Student: The target is a DUF2442 domain-containing protein from Acidobacteriota: MIKIIEARALSPYRLYVKFSDGEEGEIDLSALAGQGVFAAWNDPEFFKRVHISSTGRSLEWGNLIDLCADSLYMSLTGQSPQELFPKLAHEGMRA

The starting antibody Fv, numbered sequentially along each chain, is: VH: QVQLQQSGPELEKPGASVKISCKASGYTFTSHFINWVKQSHGKSLEWIGLIEPSLGVRSYNQKFRGKATLTVDKSSSTAYMDLLSLTSEDSAVYFCAREDNKDYSFDYWGSGTPVTVSS VL: DIELTQSPAIMSASPGEKVTMTCSASSSIKSVHWYQQKSGTSPKRWIYDTSNLASGVPGRFSGSGSGNSYSLTISSVEAEDDATYYCQQLSGASITFGSGTKVEIK

Here is the predicted structure of the unmutated complex.
């Protein structure tokens, strides 16, 4: 079962994440910012407080918003949790 | 022309789990949030949570965290809700609804999925 | 969470009567949406952003309000208006519904 082992907020509305299988990448959440419940991210300090859940199975912003590890992995790789190593954070690498 | 087609009635025993589907058509599935709503007999509507279909970001009513799990399958334009560890209090009709992306009202609703949990 | 209290819970009306129902919020909100639900069917969006009629909603319906107090009015009820009406708010990260007003047409 794949877990998130590293996560940090990047400006603006981007995240760096790393998974237990060594896969890592960046995801851009800017398209959601300001929409409905995601208006909570309009406070940059709230966005920065993203954390990995106690099980490593999700990213969480307080008790309001979450993104599960499987969904995040699929968004970054397009594959099941065991196959791809995307590097989006450092330009010149593609997933 | 927008349609949300929900899966049919469920009859389950206490302790079981059920997965309800909501197949969207007539619009770009990833352009709108999908919300889930519970309606118990003779009771008001309760918001369960929402999912953003492109990235899978979710928000839940605290009452339903640990009870409901929301997922999507983008390739089939289908949203899902899993209900875990069923009790008789989970007996209700469950709706999916599309959220208008400008005013955030629920502009289209599924037909509802009755779930009955035998006591 | 913001609570929405609808009143009355149930009302009866004869065709041609004016009907008003209210939706009160426990704290100030920016707008409400209203849904009509007939027995055995799904809710339908009826009024959005307090006062805008959804497509196909008869002109006898209107919505108004601000702050903590909102209302839905039917200027001259018809038999087809027999339904339950729910208000809804989406303030912050919470989404809540009122308990509903059931309108019975005699």
């Amino acid at each position: 079962m794949i877990k998130i082992i590293e996560a940090r907020a990047l400006s603006p509305y981007r995240l760096y994440v790393k998974f237990s299988d060594g896969e890592e990448g960046e995801i851009d959440l800017s398209a959601l910012a300001g929409q409905g419940v995601f208006a909570a991210w309009n406070d940059p300090e709230f966005f920065k407080r993203v954390h990995i859940s106690s099980t490593g199975r999700s990213l969480e912003w307080g008790n309001l918003i979450d993104l599960c590890a499987d969904s995040l992995y699929m968004s970054l790789t397009g594959q099941s949790p065991q196959e791809l190593f995307p590097k989006l954070a450092h330009e010149g690498m593609r997933a | 022309q927008v349609q949300l087609q929900q899966s049919g009635p469920e009859l389950e025993k206490p302790g079981a789990s059920v997965k309800i589907s909501c197949k969207a058509s007539g619009y770009t599935f990833t352009s709108h949030f999908i919300n889930w709503v519970k309606q118990s007999h003779g009771k008001s509507l309760e918001w369960i949570g929402l999912i953003e279909p492109s990235l899978g970001v979710r928000s839940y009513n605290q009452k339903f965290r640990g009870k409901a799990t929301l997922t999507v399958d983008k390739s089939s334009s289908t949203a899902y809700m899993d209900l875990l560890s069923l009790t008789s209090e989970d007996s209700a009709v469950y709706f999916c609804a599309r959220e208008d992306n400008k005013d955030y009202s629920f502009d289209y609703w599924g037909s509802g999925t009755p779930v009955t949990v035998s006591s | 969470d913001i609570e929405l209290t609808q009143s009355p819970a149930i009302m009866s009306a004869s065709p041609g009567e004016k009907v008003t129902m209210t939706c009160s919020a426990s704290s100030s909100i920016k707008s409400v949406h209203w849904y009509q639900q007939k027995s055995g069917t799904s809710p339908k969006r009826w009024i959005y952003d307090t006062s805008n009629l959804a497509s196909g909603v008869p002109g006898r319906f209107s919505g108004s309000g601000s702050g903590n107090s909102y209302s839905l009015t039917i200027s001259s009820v018809e038999a087809e208006d027999d339904a339950t009406y729910y208000c809804q708010q989406l303030s912050g990260a919470s989404i809540t519904f009122g308990s509903g007003t059931k309108v019975e047409i005699k």

Tutor: All structures and binding changes here are computed predictions, not measurements.

Student: What happens with VH leucine 55 to tryptophan, VL glycine 92 to proline and VL alanine 93 to asparagine?

Tutor: VH Leu55 grazes the target around Ile27 and Leu29, VL Gly92 brushes target Val37, and VL Ala93 rests on target Leu64. By the model, this variant is less likely to bind. Both new rings find contacts, but packing on target Leu64 fades and VH Gln62 leaves target Asn63, perhaps outweighing the gains.

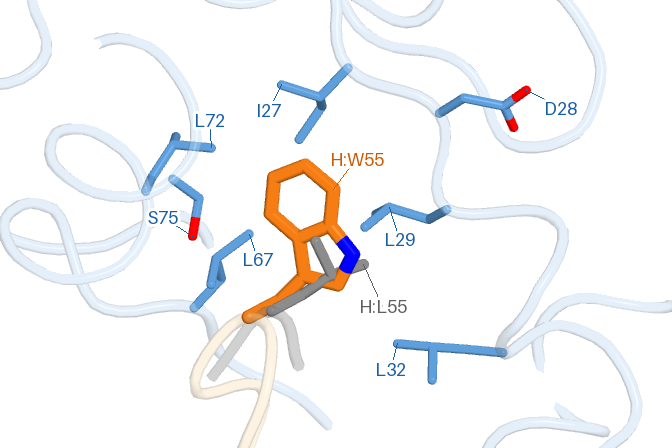
VH leucine 55 to tryptophan near target Ile27, Leu29 and Leu72, with the old side chain gray, the new orange and the target blue. In every panel, a dashed line is a polar contact in that particular model; the discussion ignores those that don't recur across predictions.

Student: And VH valine 57 to leucine, VL alanine 54 to glutamate and VL serine 94 to valine?

Tutor: Only VH Val57 makes steady contact, with target Leu32, Phe38, Trp41 and Leu67. The variant is more likely to bind, by the model, and becomes the parent. VH Leu57 trades target Leu32 for Trp61, probably reaching deeper into this hydrophobic patch, though the VL substitutions could help indirectly.

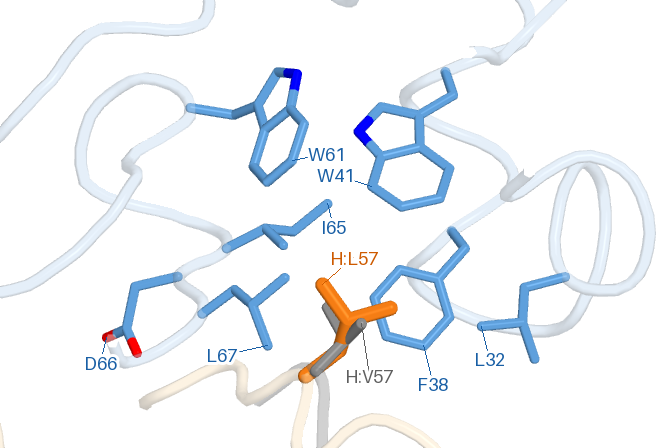
VH valine 57 to leucine among target Phe38, Trp41, Trp61 and Leu67.

Student: What about VH arginine 58 to asparagine, serine 59 to glycine and tyrosine 104 to isoleucine?

Tutor: VH Arg58 holds target Asp66 through a salt bridge and a backbone hydrogen bond. VH Ser59 touches target Val37 and hydrogen-bonds to the Leu64 backbone, while VH Tyr104 lies against target Gln35 and Gly36. The model finds binding far less likely, with no reliable placement. Losing the charge pair and loosening the CDR-H2 loop with glycine may both matter.

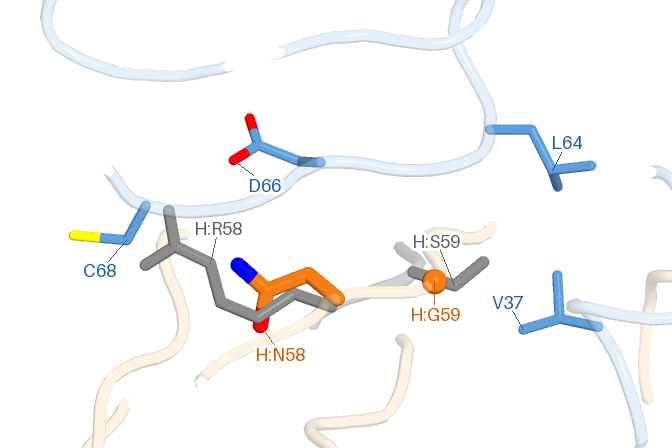
VH arginine 58 to asparagine and serine 59 to glycine beside target Val37, Leu64 and Asp66.

Student: Suppose we take VH serine 54 to glutamine, leucine 57 to tyrosine and arginine 58 to serine?

Tutor: VH Ser54 only skims target Ser75; the others hold the hydrophobic patch and target Asp66. Binding is much less likely, by the model, and the arrangement is uncertain. Tyrosine may crowd the patch, and serine cannot form the salt bridge.

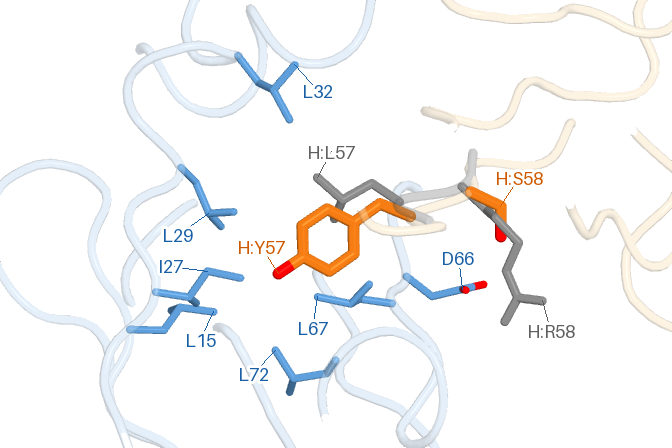
VH leucine 57 to tyrosine and arginine 58 to serine near target Leu32, Asp66 and Leu67, overlaid on the parent's pose.

Student: How about VH phenylalanine 33 to isoleucine, leucine 50 to tyrosine and tyrosine 104 to arginine?

Tutor: VH Phe33 meets target Leu32, Gln35 and Phe38; VH Leu50 meets target Val37 and Phe38; VH Tyr104 covers target Gln35 and Gly36. This one is less likely to bind, by the model. The antibody sits differently: VH Tyr50 keeps leucine's partners, VH Arg104 shifts toward target Val37, and VH Ile33 retains only target Phe38, suggesting the broad ring is missed.

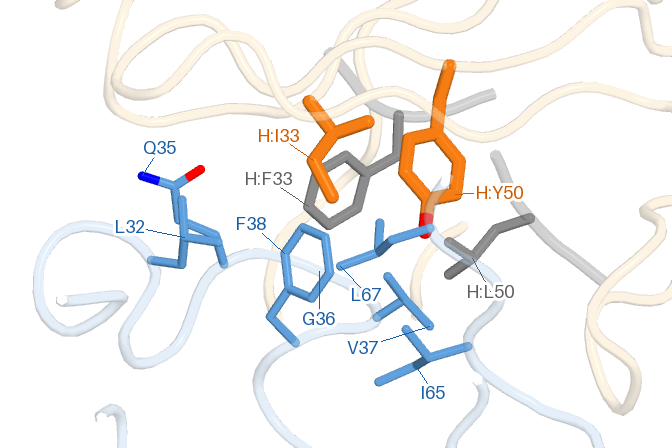
VH phenylalanine 33 to isoleucine and leucine 50 to tyrosine near target Leu32, Val37 and Phe38.

Student: And VH phenylalanine 33 to asparagine, leucine 57 to alanine and asparagine 101 to serine?

Tutor: The first two share target Phe38, and VH Asn101 brushes target Gln35. The model makes binding less likely. VH Asn33 hardly reaches the target, VH Ser101 loses touch, and VH Ala57 gives up both target tryptophans. VH Leu55 gains target Leu32, but the small replacements probably leave hydrophobic surface uncovered.

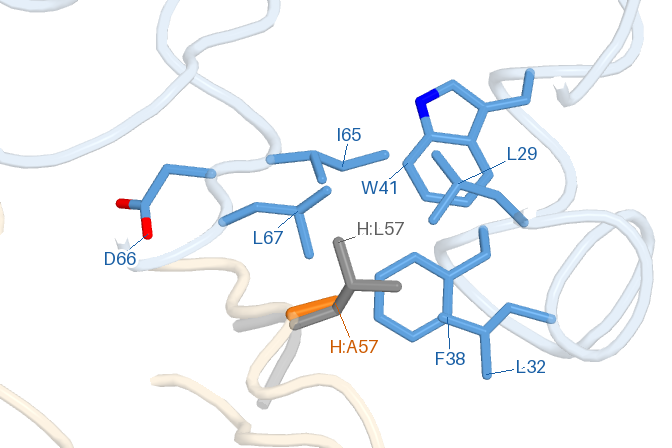
VH leucine 57 to alanine near target Phe38, Trp41 and Leu67.

Student: What of VH phenylalanine 33 to histidine, glycine 56 to aspartate and serine 59 to threonine?

Tutor: VH Phe33 and Ser59 have the contacts described, and VH Gly56 lies close to target Asp66, Leu67 and Ser71. The variant is far less likely to bind, by the model, which cannot place it confidently. The new aspartate might repel target Asp66, and histidine is polar for its hydrophobic neighbors.

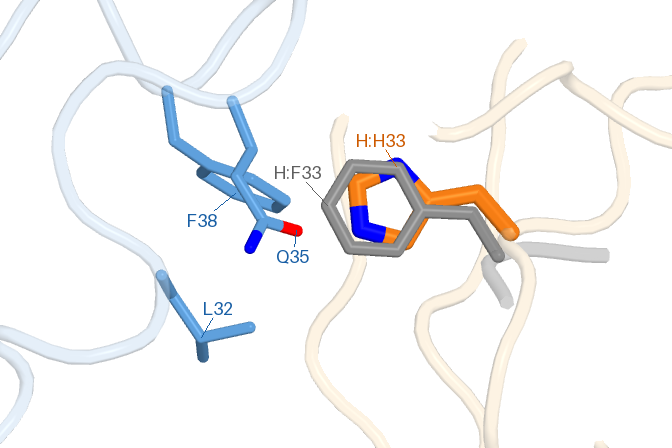
VH phenylalanine 33 to histidine beside target Leu32, Gln35 and Phe38.

Student: What about VH leucine 55 to arginine, arginine 58 to proline and tyrosine 104 to alanine?

Tutor: In the parent, these touch target Ile27, Asp66, and the Gln35–Gly36 loop, respectively. Binding becomes much less likely in the model, and no dependable pose emerges. Proline lacks both a charge and a backbone NH, while arginine at VH 55 probably suits hydrophobic surroundings poorly.

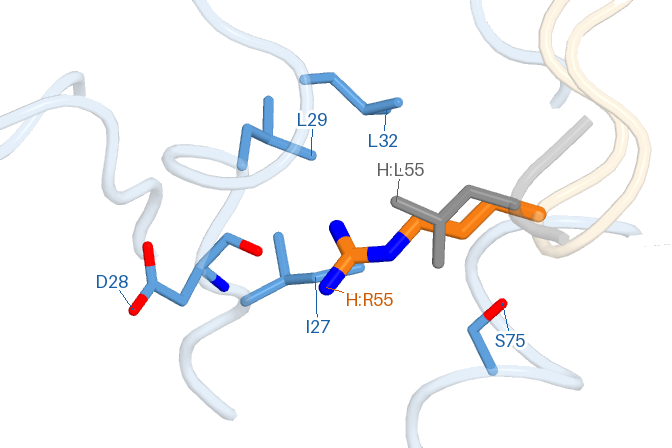
VH leucine 55 to arginine near target Ile27, Leu29 and Leu32, overlaid on the parent's pose.

Student: And VH leucine 55, arginine 58 and serine 59 each to tryptophan?

Tutor: They engage target Ile27, Asp66, and Val37 with Leu64, respectively. By the model, the variant is far less likely to bind. Its position is unresolved; three bulky rings may overcrowd the loop, and the VH Arg58 salt bridge goes.

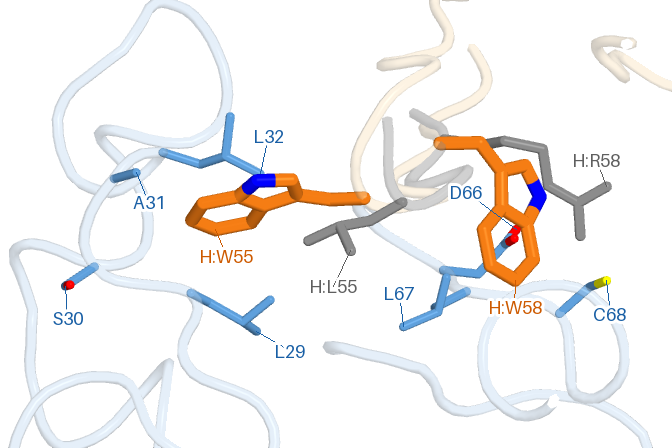
VH leucine 55 and arginine 58 to tryptophan near target Leu29, Leu32 and Asp66, overlaid on the parent's pose.

Student: How about VH leucine 55 to asparagine, VH leucine 57 to phenylalanine and VL alanine 93 to valine?

Tutor: The leucines touch target Ile27 and the Trp41 patch, and the alanine touches target Leu64. The model rates this much less likely to bind and gives no trustworthy complex. Asparagine sacrifices hydrophobic packing, and a rigid ring may not fit at VH 57.

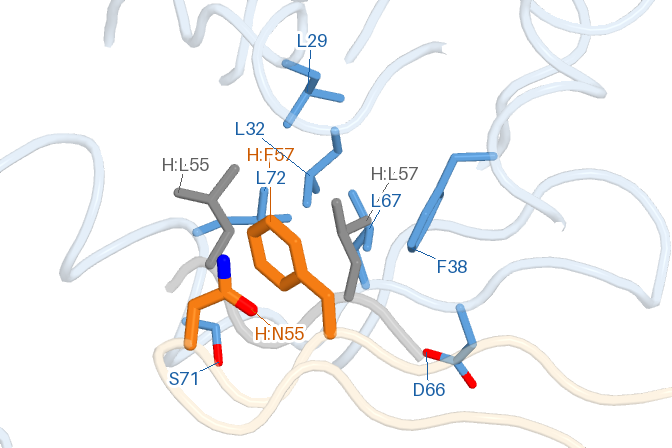
VH leucine 57 to phenylalanine and leucine 55 to asparagine near target Leu29, Phe38 and Leu67.

Student: What about VH serine 54 to glutamate, VH leucine 55 to phenylalanine and VL valine 32 to isoleucine?

Tutor: VH Ser54 skims target Ser75, VH Leu55 rests on target Ile27, and VL Val32 has no steady partner. Binding is more likely, by the model, so this is the new parent. VH Phe55 spans target Ile27, Leu29 and Leu32. That wider coverage is the plausible reason, since the other substitutions add no contacts.

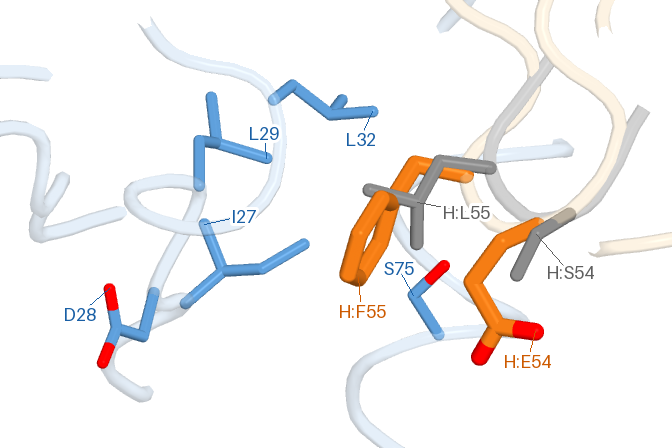
VH leucine 55 to phenylalanine and serine 54 to glutamate near target Ile27, Leu29, Leu32 and Ser75.

Student: Suppose we take VH glutamate 54 to serine, phenylalanine 55 to leucine and leucine 57 to valine?

Tutor: The glutamate grazes target Ser75, and the others cover the Ile27 and Trp41 patches. This return to the starting VH is far less likely to bind, by the model. VH Leu55 packs only against target Leu32, and VH Val57 regains Leu32 but loses Trp61. The three VH residues therefore seem to matter as a group.

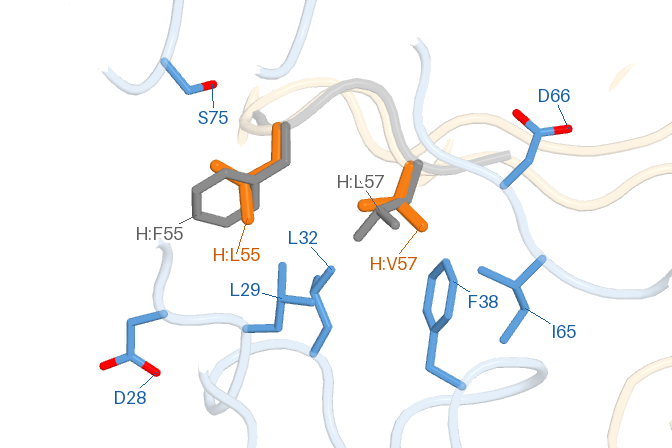
VH leucine 57 to valine and phenylalanine 55 to leucine near target Leu29, Leu32 and Phe38.

Student: And VH glutamate 52 to phenylalanine, VH phenylalanine 55 to tyrosine and VL isoleucine 95 to valine?

Tutor: VH Glu52 lies against target Leu32 and Phe38, VH Phe55 shares that leucine, and VL Ile95 makes no lasting contact. The model finds binding much less likely, with no settled pose. A ring at VH 52 could crowd its neighbors, or the tyrosine hydroxyl could be buried without a partner.

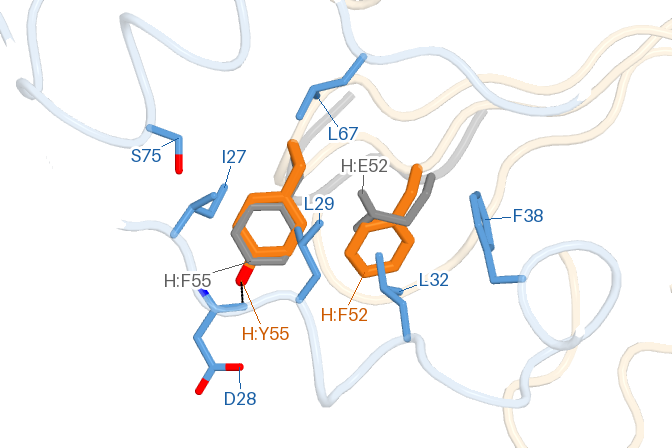
VH phenylalanine 55 to tyrosine and glutamate 52 to phenylalanine near target Ile27, Leu32 and Phe38.

Student: What of VH tyrosine 104 to alanine, VL leucine 90 to phenylalanine and VL alanine 93 to serine?

Tutor: VH Tyr104 covers target Gln35 and Gly36, VL Leu90 just reaches that glycine, and VL Ala93 meets target Val37 and Leu64. The variant is more likely to bind, by the model, and becomes the parent. VH Ala104 loses contact and VL Ser93 only grazes, but VL Phe90 settles against target Gly36 and Val37. Its ring may use space the tyrosine vacates.

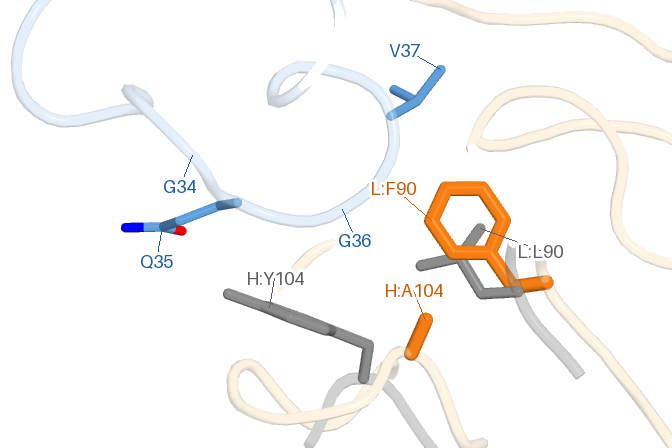
VH tyrosine 104 to alanine and VL leucine 90 to phenylalanine beside target Gln35, Gly36 and Val37.

Student: And VH leucine 57 to methionine, VH arginine 58 to tryptophan and VL glycine 92 to serine?

Tutor: The VH pair hold the Trp41 patch and target Asp66, while VL Gly92 skims target Val37 and Leu64. By the model, binding is far less likely, and the placement is unreliable. Losing the arginine's salt bridge is again a suspect.

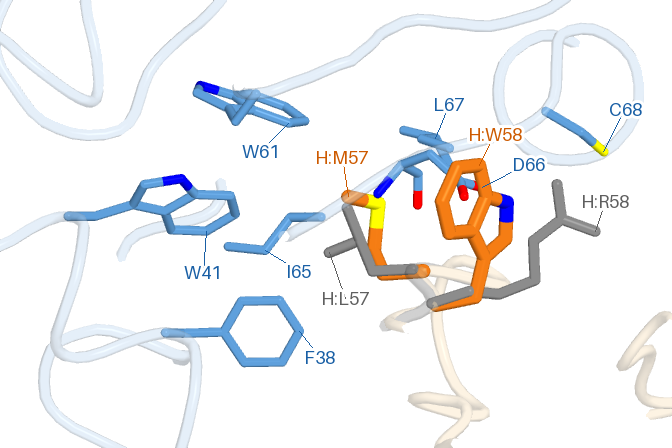
VH leucine 57 to methionine and arginine 58 to tryptophan near target Trp41, Trp61 and Asp66, overlaid on the parent's pose.

Student: Which design is best overall?

Tutor: The parent carrying VH Glu54, Phe55, Leu57 and Ala104 with VL Ile32, Glu54, Phe90, Ser93 and Val94. It is far more likely to bind than the start, by the model, and has a confidently predicted interface.

Its sequence is: VH: QVQLQQSGPELEKPGASVKISCKASGYTFTSHFINWVKQSHGKSLEWIGLIEPEFGLRSYNQKFRGKATLTVDKSSSTAYMDLLSLTSEDSAVYFCAREDNKDASFDYWGSGTPVTVSS VL: DIELTQSPAIMSASPGEKVTMTCSASSSIKSIHWYQQKSGTSPKRWIYDTSNLESGVPGRFSGSGSGNSYSLTISSVEAEDDATYYCQQFSGSVITFGSGTKVEIK

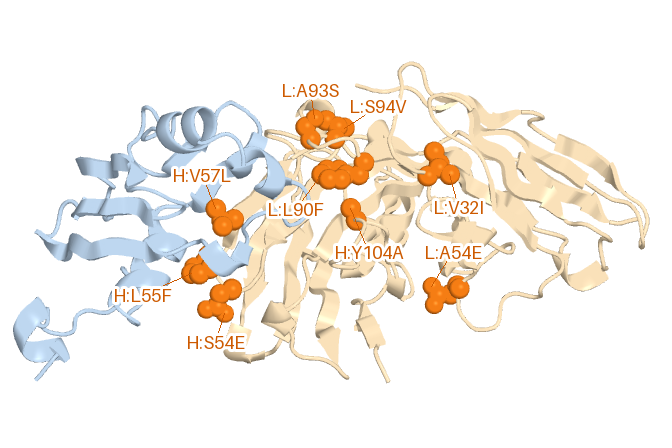
The final complex, with the target pale blue, the binder pale orange and side chains differing from the start as orange spheres.

Student: So what does this target want?

Tutor: The predictions favor well-fitted hydrophobic side chains: phenylalanine at VH 55 over target Ile27, Leu29 and Leu32, and leucine at VH 57 against target Phe38, Trp41, Trp61 and Leu67. VH Phe33, Leu50 and Glu52 cover target Leu32, Val37 and Phe38 between them, and VL Phe90, alongside a small VH 104, covers target Gly36 and Val37.

They also favor keeping the polar anchors: VH Arg58 and Arg65 paired with target Asp66, and VH Ser59 bonded to the target's Leu64 backbone. Avoid replacing VH 58 or 59, putting polar residues at VH 33 or 55, or making VH 57 tiny or aromatic. Since substitutions always come in groups here, each single preference remains an inference.